# A nanobody against an acylphosphatase

Our target was an acylphosphatase from the PVC group, shown here as a sequence that may be one domain of the protein. The site lay mainly on its beta strands, beside a helix.

Target sequence: MDLRRMTVFFSGRVQGVGFRYTAEALAERFRVTGFVRNLPDGRVELVAEGPEPELLSFLRAIESSRLGRYIQGKEVIWGPSTGEFSHFTIRYDTG

Starting nanobody: QVQLQESGGGLVQAGGSLRLSCTVSGRTDDTILMGWFRQAAGKGREFVAAMFVANGRTYHTDSVKGRFTISKDSAKNTMYLQMNSLKPEDTAVYYCAHQIRDYSSSYYGYKINWGQGTQVTVSS

This is the structural model for those sequences.
Amino acid sequence: MDLRRMTVFFSGRVQGVGFRYTAEALAERFRVTGFVRNLPDGRVELVAEGPEPELLSFLRAIESSRLGRYIQGKEVIWGPSTGEFSHFTIRYDTG
Amino acid sequence: QVQLQESGGGLVQAGGSLRLSCTVSGRTDDTILMGWFRQAAGKGREFVAAMFVANGRTYHTDSVKGRFTISKDSAKNTMYLQMNSLKPEDTAVYYCAHQIRDYSSSYYGYKINWGQGTQVTVSS
Repeated sequence: MDLRRMTVFFSGRVQGVGFRYTAEALAERFRVTGFVRNLPDGRVELVAEGPEPELLSFLRAIESSRLGRYIQGKEVIWGPSTGEFSHFTIRYDTG
Repeated sequence: QVQLQESGGGLVQAGGSLRLSCTVSGRTDDTILMGWFRQAAGKGREFVAAMFVANGRTYHTDSVKGRFTISKDSAKNTMYLQMNSLKPEDTAVYYCAHQIRDYSSSYYGYKINWGQGTQVTVSS
């Protein structure tokens, strides 16, 4: 069982709809660490590490939640886990 | 089967530039993205940059934005990473990667094929 990392870029009407708070709350149900943040171009970036089944279930939970109606697309980059995160948090980056 | 061969690594002074190449051979029709990862000594392999095959959209990790550019030459089946304004913290083995749909695994859906890596060393 390998720990994996997914970097997900959500597009659509995804900012200003409680995306980050909903994603953070959902993350508590899974064995995942990482962060979610708004991007200046209007997308949401979500980075998560954990067992691949947990990551896939977390992603499905996001898309099946109230957020699903706001998501028009997503792009996913997979990679090995770096182990750099201890929790799943909201990150507030400017610019 | 996809086979990946990196080249272009070496020793360079801080502030300098290198261009890495990744030549792709074999069947590529299941490729979702092409990208670069790197691994510094004693650390895990981390994402650097990627390009999605379907639309050409690119992504770069924050620490390399504005300095590194991923590009592709489809006629040569070659992907490039142009690395400018290099810093000592960019020192790592750089791996070319293809992310493909894994039709043999109904639950996971993705497989990453790796090259053998090329060393980049940035001295001050």

Numbering is sequential along each chain. Every structure and binding outcome here came from prediction, and none was measured.

At the start, the binder lay along the target's strand from E75 to P80. Its CDR2 surrounded E75, its L33, F47 and F52 covered I77, and its CDR3 met W78. At each step, a script made swaps in the binder, and the variant was compared with the working design, the best so far.

## CDR3, the helix and the strand beside it

We began with Y to M at position 108, where the tyrosine only grazed the target's L56. Predicted affinity increased, and the swap was kept. Methionine also just grazed L56, but the binder's Y107 gained packing on E52 and P53, and its Y110 a backbone hydrogen bond to R4. The flexible side chain may have let CDR3 settle differently.

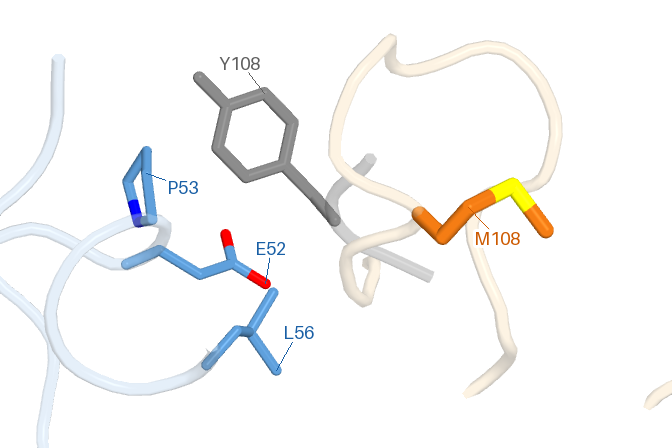
Y to M at 108 near target E52, P53 and L56, with old side chains gray, new ones orange and target residues blue. Here and below, any dashes link polar atoms that lie close in one sampled model; the text follows the consensus of the predictions, so the two can differ.

Step two paired R to N at position 57 with Y to A at position 107. The arginine had formed a salt bridge with the target's E75, while the tyrosine rested on E52, P53 and L56. The pair underperformed in silico. Asparagine hydrogen-bonded to E75, but alanine scarcely reached the target, and the binder's Y110 lost its backbone hydrogen bonds. Either swap could have been responsible.

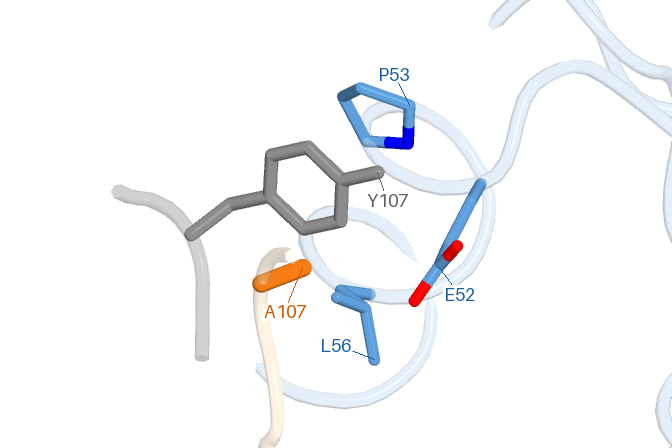
Y to A at 107, near target E52, P53 and L56.

Next came L to F at position 33, N to D at position 55 and Y to K at position 110. The old residues had met the target's I77, E75 and W78, respectively. Predicted affinity decreased sharply, and no reliable binding arrangement emerged. Aspartate beside E75 could have caused repulsion, though it was never tried alone.

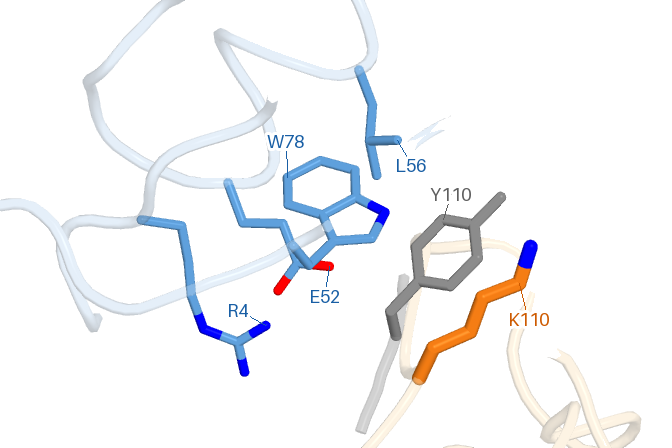
Y to K at 110, overlaid on the earlier pose, with target R4, E52, L56 and W78.

Step four made Y to P at position 107 and G to R at position 109. The tyrosine lay on the target's E52, P53 and L56, and the glycine skimmed E52 and L56. This was predicted to weaken binding greatly. Proline made no lasting contact, and arginine only brushed the target. Adding proline and removing glycine both restrict a backbone, so the loop may have been strained.

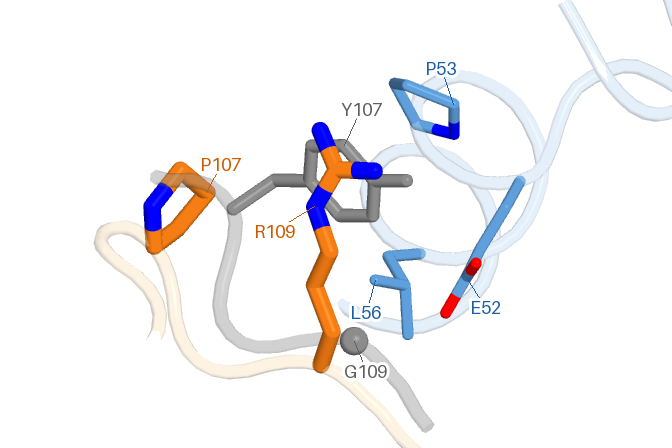
Y to P at 107 and G to R at 109, near target E52, P53 and L56.

Then Y to A at position 107 was tried alone, removing the ring from that same patch. It underperformed in silico. As in step two, alanine hardly touched the target and the binder's Y110 lost its backbone hydrogen bonds. In this version of the loop, the ring apparently helped hold CDR3 in place.

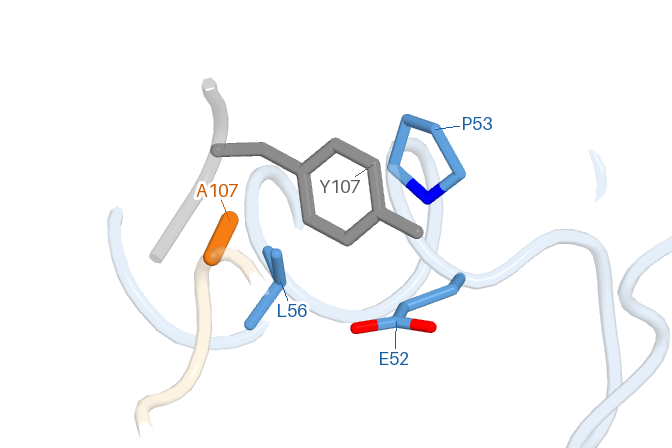
Y to A at 107, beside target E52, P53 and L56.

## Around E75 and I77

Step six combined A to N at position 54, which had no regular contact, with R to N at position 57, the salt-bridge partner of the target's E75. Predicted affinity increased, and both swaps entered the working design. N57 hydrogen-bonded to E75, N54 grazed it, and the binder's A50 now reached I77. Neutral amides can donate hydrogen bonds to a carboxylate, so the salt bridge seemed dispensable.

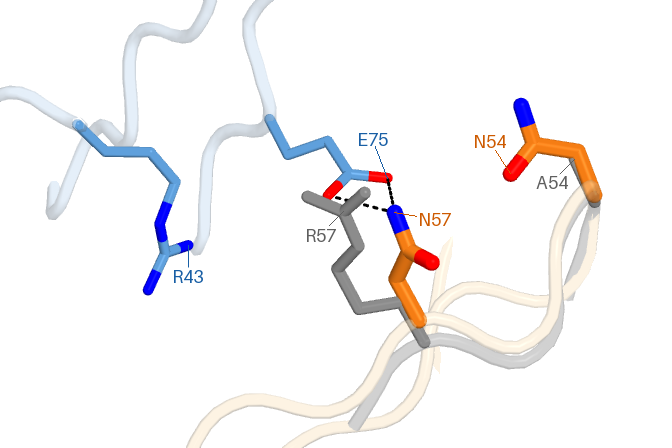
R to N at 57 and A to N at 54, with target R43 and E75.

Step seven brought L to G at position 33, N to R at position 57 and I to T at position 112. The leucine had covered the target's I77, the asparagine had bonded to E75, and the isoleucine had lain on W78 and G79. The variant underperformed badly in silico and could not be placed with confidence. Stripping hydrophobic surface from two contacts was a plausible cause.

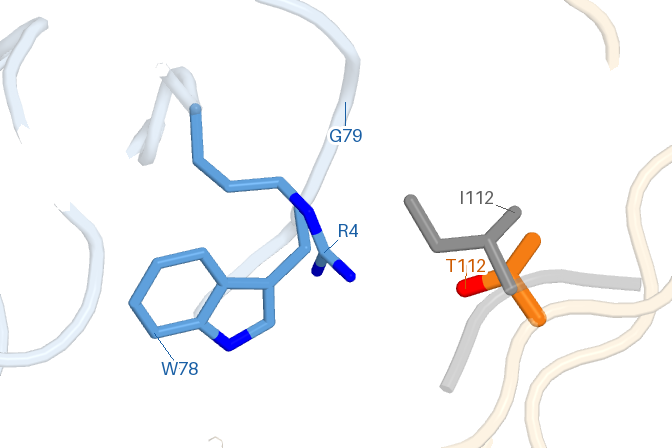
I to T at 112, overlaid on the earlier pose, with target R4, W78 and G79.

We then saw N to Y at position 57, Q to W at position 99 and Y to N at position 107. The old side chains had held the target's E75, the backbone of W78 and the patch around P53. Predicted affinity decreased steeply, leaving no dependable model of the complex. Large rings may have fitted poorly where amides had made hydrogen bonds.

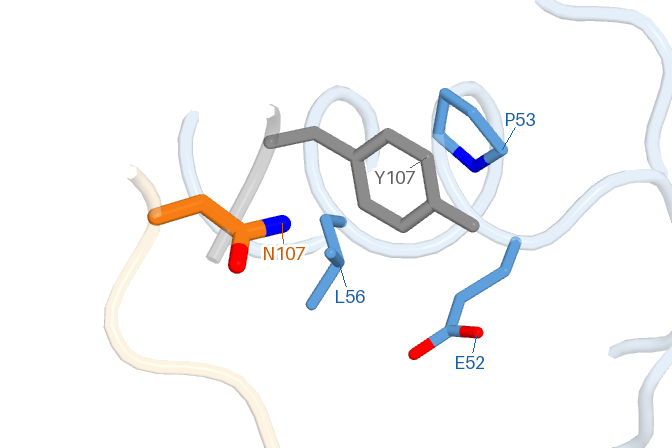
Y to N at 107, overlaid on the earlier pose, with target E52, P53 and L56.

## The loops around W78

Step nine was D to S at position 29, a CDR1 residue without a lasting target contact. Predicted affinity was essentially unchanged, and the working design kept its aspartate. Serine also stayed clear of the target, which probably explained the indifference.

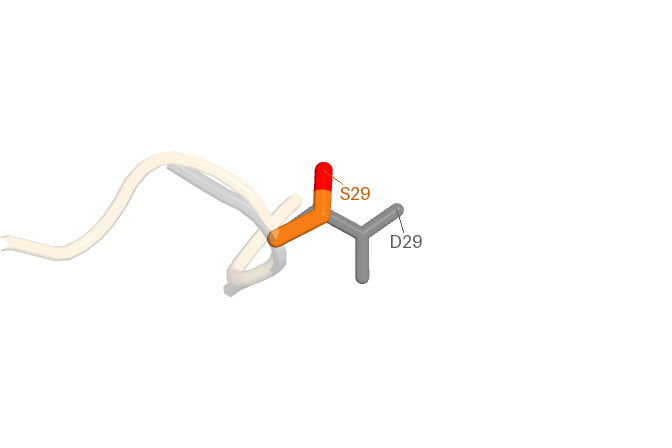
D to S at 29, with no target residue close enough to draw.

Step ten made Y to N at position 107 and Y to I at position 110. The first ring lay on the target's E52, P53 and L56; the second touched L56 and W78 and made backbone hydrogen bonds to R4 and E52. The pair was predicted to weaken binding. N107 lost contact, while I110 retained only R4 and W78, so CDR3's hold on the helix had probably loosened.

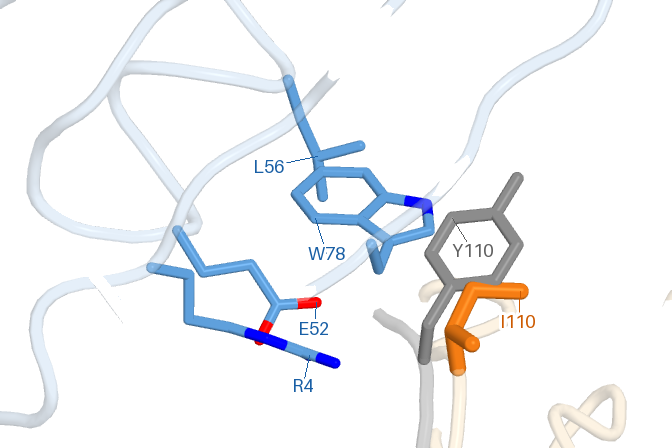
Y to I at 110, with target R4, E52, L56 and W78.

Next was Y to D at position 103, where the tyrosine had no consistent target contact. Predicted affinity decreased a great deal. Aspartate made no such contact either, yet packing was lost at the binder's A50, N57 and Y107. Direct contacts did not explain this; perhaps the ring supported the shape of CDR3.

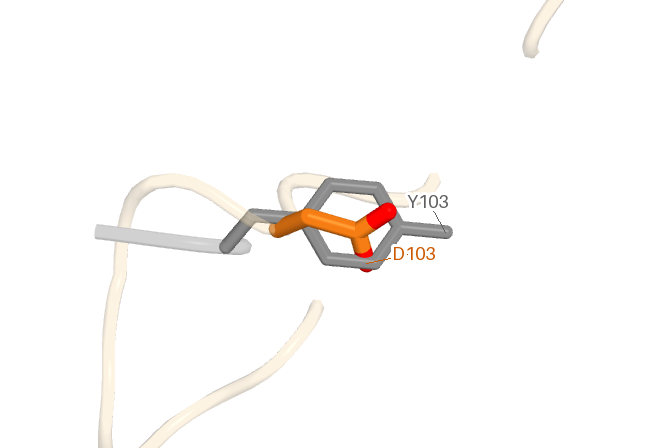
Y to D at 103, the old binder overlaid on the new pose, with no target residue nearby.

Step twelve joined N to T at position 55, I to A at position 100 and Y to V at position 110. The asparagine bonded to the target's E75, the isoleucine had no stable contact, and the tyrosine met R4, E52, L56 and W78. The trio outperformed the working design in silico and replaced it. T55 kept the hydrogen bond, A100 stayed off the target, and V110 touched only W78. The contacts did not account for the gain, and no single swap could be credited.

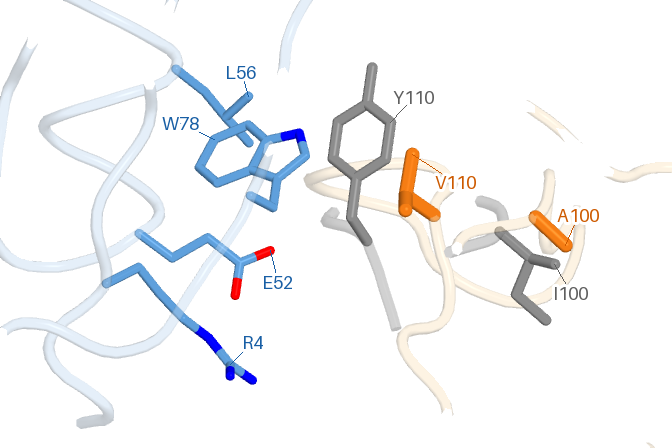
Y to V at 110 and I to A at 100, with target R4, E52, L56 and W78.

Then came Q to N at position 99, which hydrogen-bonded to the backbone of the target's W78, and Y to F at position 107, which lay on P53 and L56. Predicted affinity decreased. N99 kept the bond, while F107 retained only P53. The shorter amide may have fitted less comfortably, but the cause was unclear.

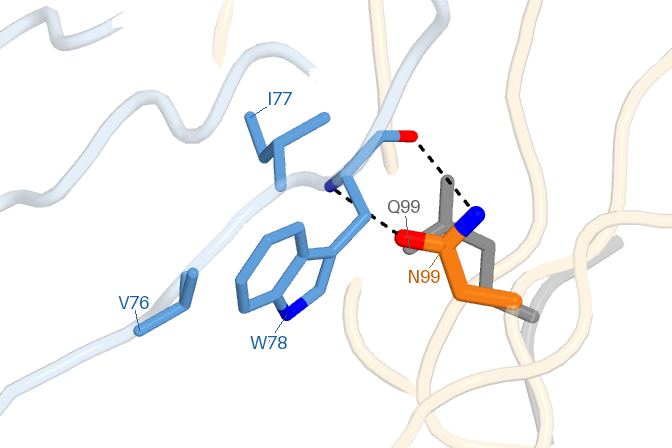
Q to N at 99, with target V76, I77 and W78.

## CDR2 and the face of the sheet

Step fourteen tried N to Y at position 57 and Y to F at position 59. Both old residues hydrogen-bonded to the target's E75, and Y59 also bonded to R43 and lay against F9 and I77. Binding was predicted to weaken severely, with no trustworthy placement. Losing the hydroxyl at 59 while adding bulk at 57 may have disrupted this polar network.

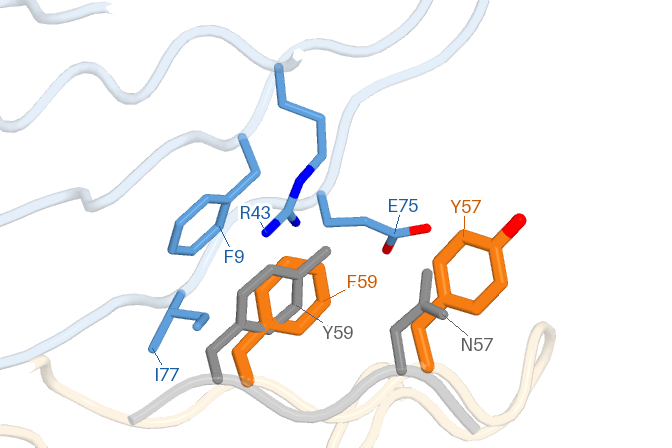
Y to F at 59 and N to Y at 57, with target F9, R43, E75 and I77.

Step fifteen paired A to V at position 50, against the target's I77, with Y to A at position 107, against P53 and L56. The pair was predicted to strengthen binding and was carried forward. V50 packed on I77, while A107 left the target. Since alanine at 107 had cost predicted affinity earlier, a snugger fit by valine was an appealing explanation. However, CDR3 had changed since then, so the ring may also have mattered less.

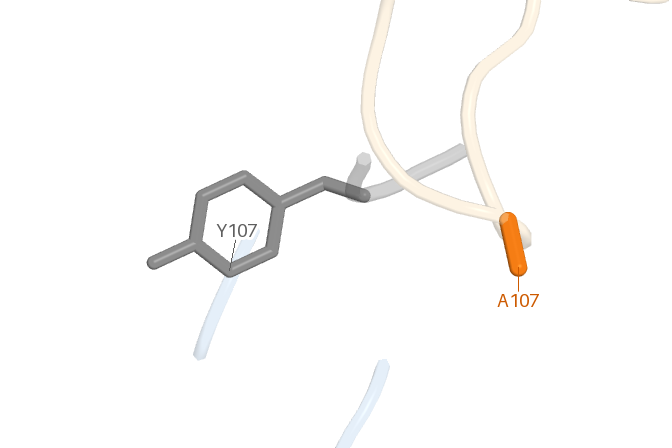
Y to A at 107, the old binder overlaid on the new pose, with no target residue nearby.

Next were L to F at position 33, F to L at position 52 and I to T at position 112. These had covered the target's I77, the stretch from E75 to I77, and W78, respectively. The variant underperformed heavily in silico, with no credible bound arrangement. Reshaping three hydrophobic contacts at once probably spoiled the fit along the strand.

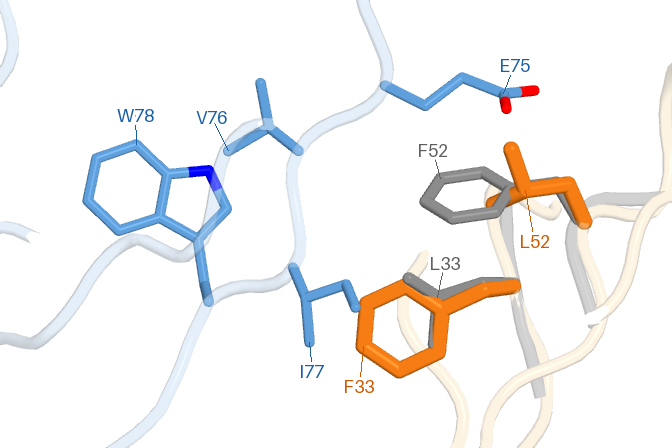
F to L at 52 and L to F at 33, overlaid on the earlier pose, with target E75 through W78.

## The hydrophobic cover on I77 and W78

Step seventeen made L to V at position 33, on the target's I77, and V to Y at position 110, on W78. Predicted affinity decreased. Tyrosine still packed on W78, but V33 lost I77 and merely skimmed V76. Leucine's extra reach likely mattered, although the swaps were not separated.

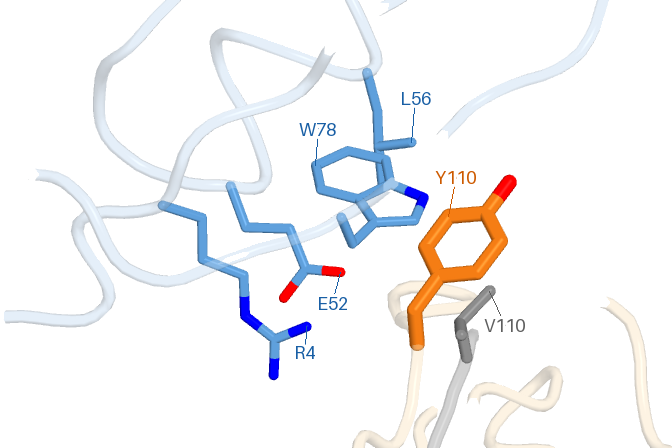
V to Y at 110, with target R4, E52, L56 and W78.

Step eighteen brought M to Y at position 108, V to K at position 110 and I to T at position 112. Methionine now rested on the target's L56, and the other two on W78. The set was predicted to weaken binding. Y108 kept L56, but K110 only brushed W78 and T112 left it, suggesting that the tryptophan preferred nonpolar neighbors.

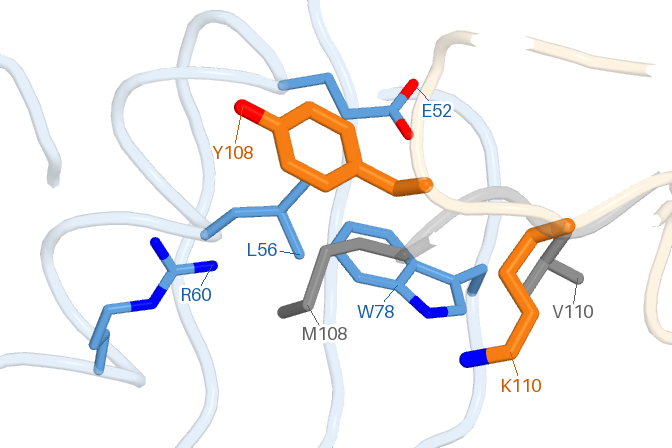
M to Y at 108 and V to K at 110, with target E52, L56, R60 and W78.

Step nineteen combined V to N at position 50, on the target's I77, with Y to R at position 59, which met F9, R43 and E75. Predicted affinity decreased drastically, and the binder had no convincing placement. An amide would suit the nonpolar I77 poorly, and arginine might have been repelled by R43.

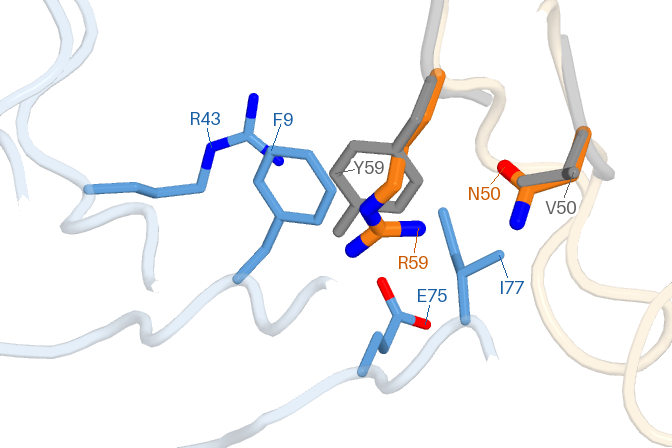
Y to R at 59 and V to N at 50, overlaid on the earlier pose, with target F9, R43, E75 and I77.

## What this target wanted

The best design came from step fifteen. It far outperformed the start in silico, with a confidently predicted interface, and carried the new residues V50, N54, T55, N57, A100, A107, M108 and V110.

Final nanobody: QVQLQESGGGLVQAGGSLRLSCTVSGRTDDTILMGWFRQAAGKGREFVAVMFVNTGNTYHTDSVKGRFTISKDSAKNTMYLQMNSLKPEDTAVYYCAHQARDYSSSAMGVKINWGQGTQVTVSS

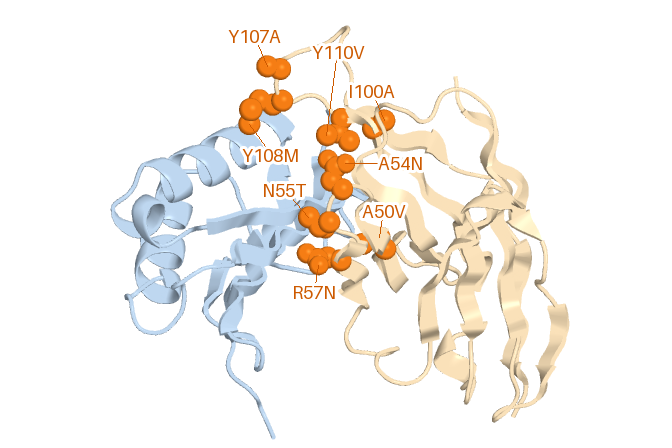
The final complex, with the target pale blue, the binder pale orange and side chains differing from the start as orange spheres.

The predictions favored hydrophobic cover along one target strand. I77 was enclosed by the binder's L33, F37, F47, V50 and F52, while W78 met V110 and I112, with Q99 bonding to its backbone. At the target's E75, they favored neutral hydrogen-bond donors: T55, N57 and Y59, the last also reaching F9 and R43. Around the edges, the binder's M108 lay on L56, W114 lay on P80, and D62 paired with R37.

They disfavored variants that resized L33, put a ring at 57, replaced Y59, or set polar side chains at 50 or 112 or lysine at 110, though all of these came with other swaps. The best ring-free option at 107 depended on its surroundings, and the predictions favored keeping the binder's Y103 even though it had no steady contact with the target.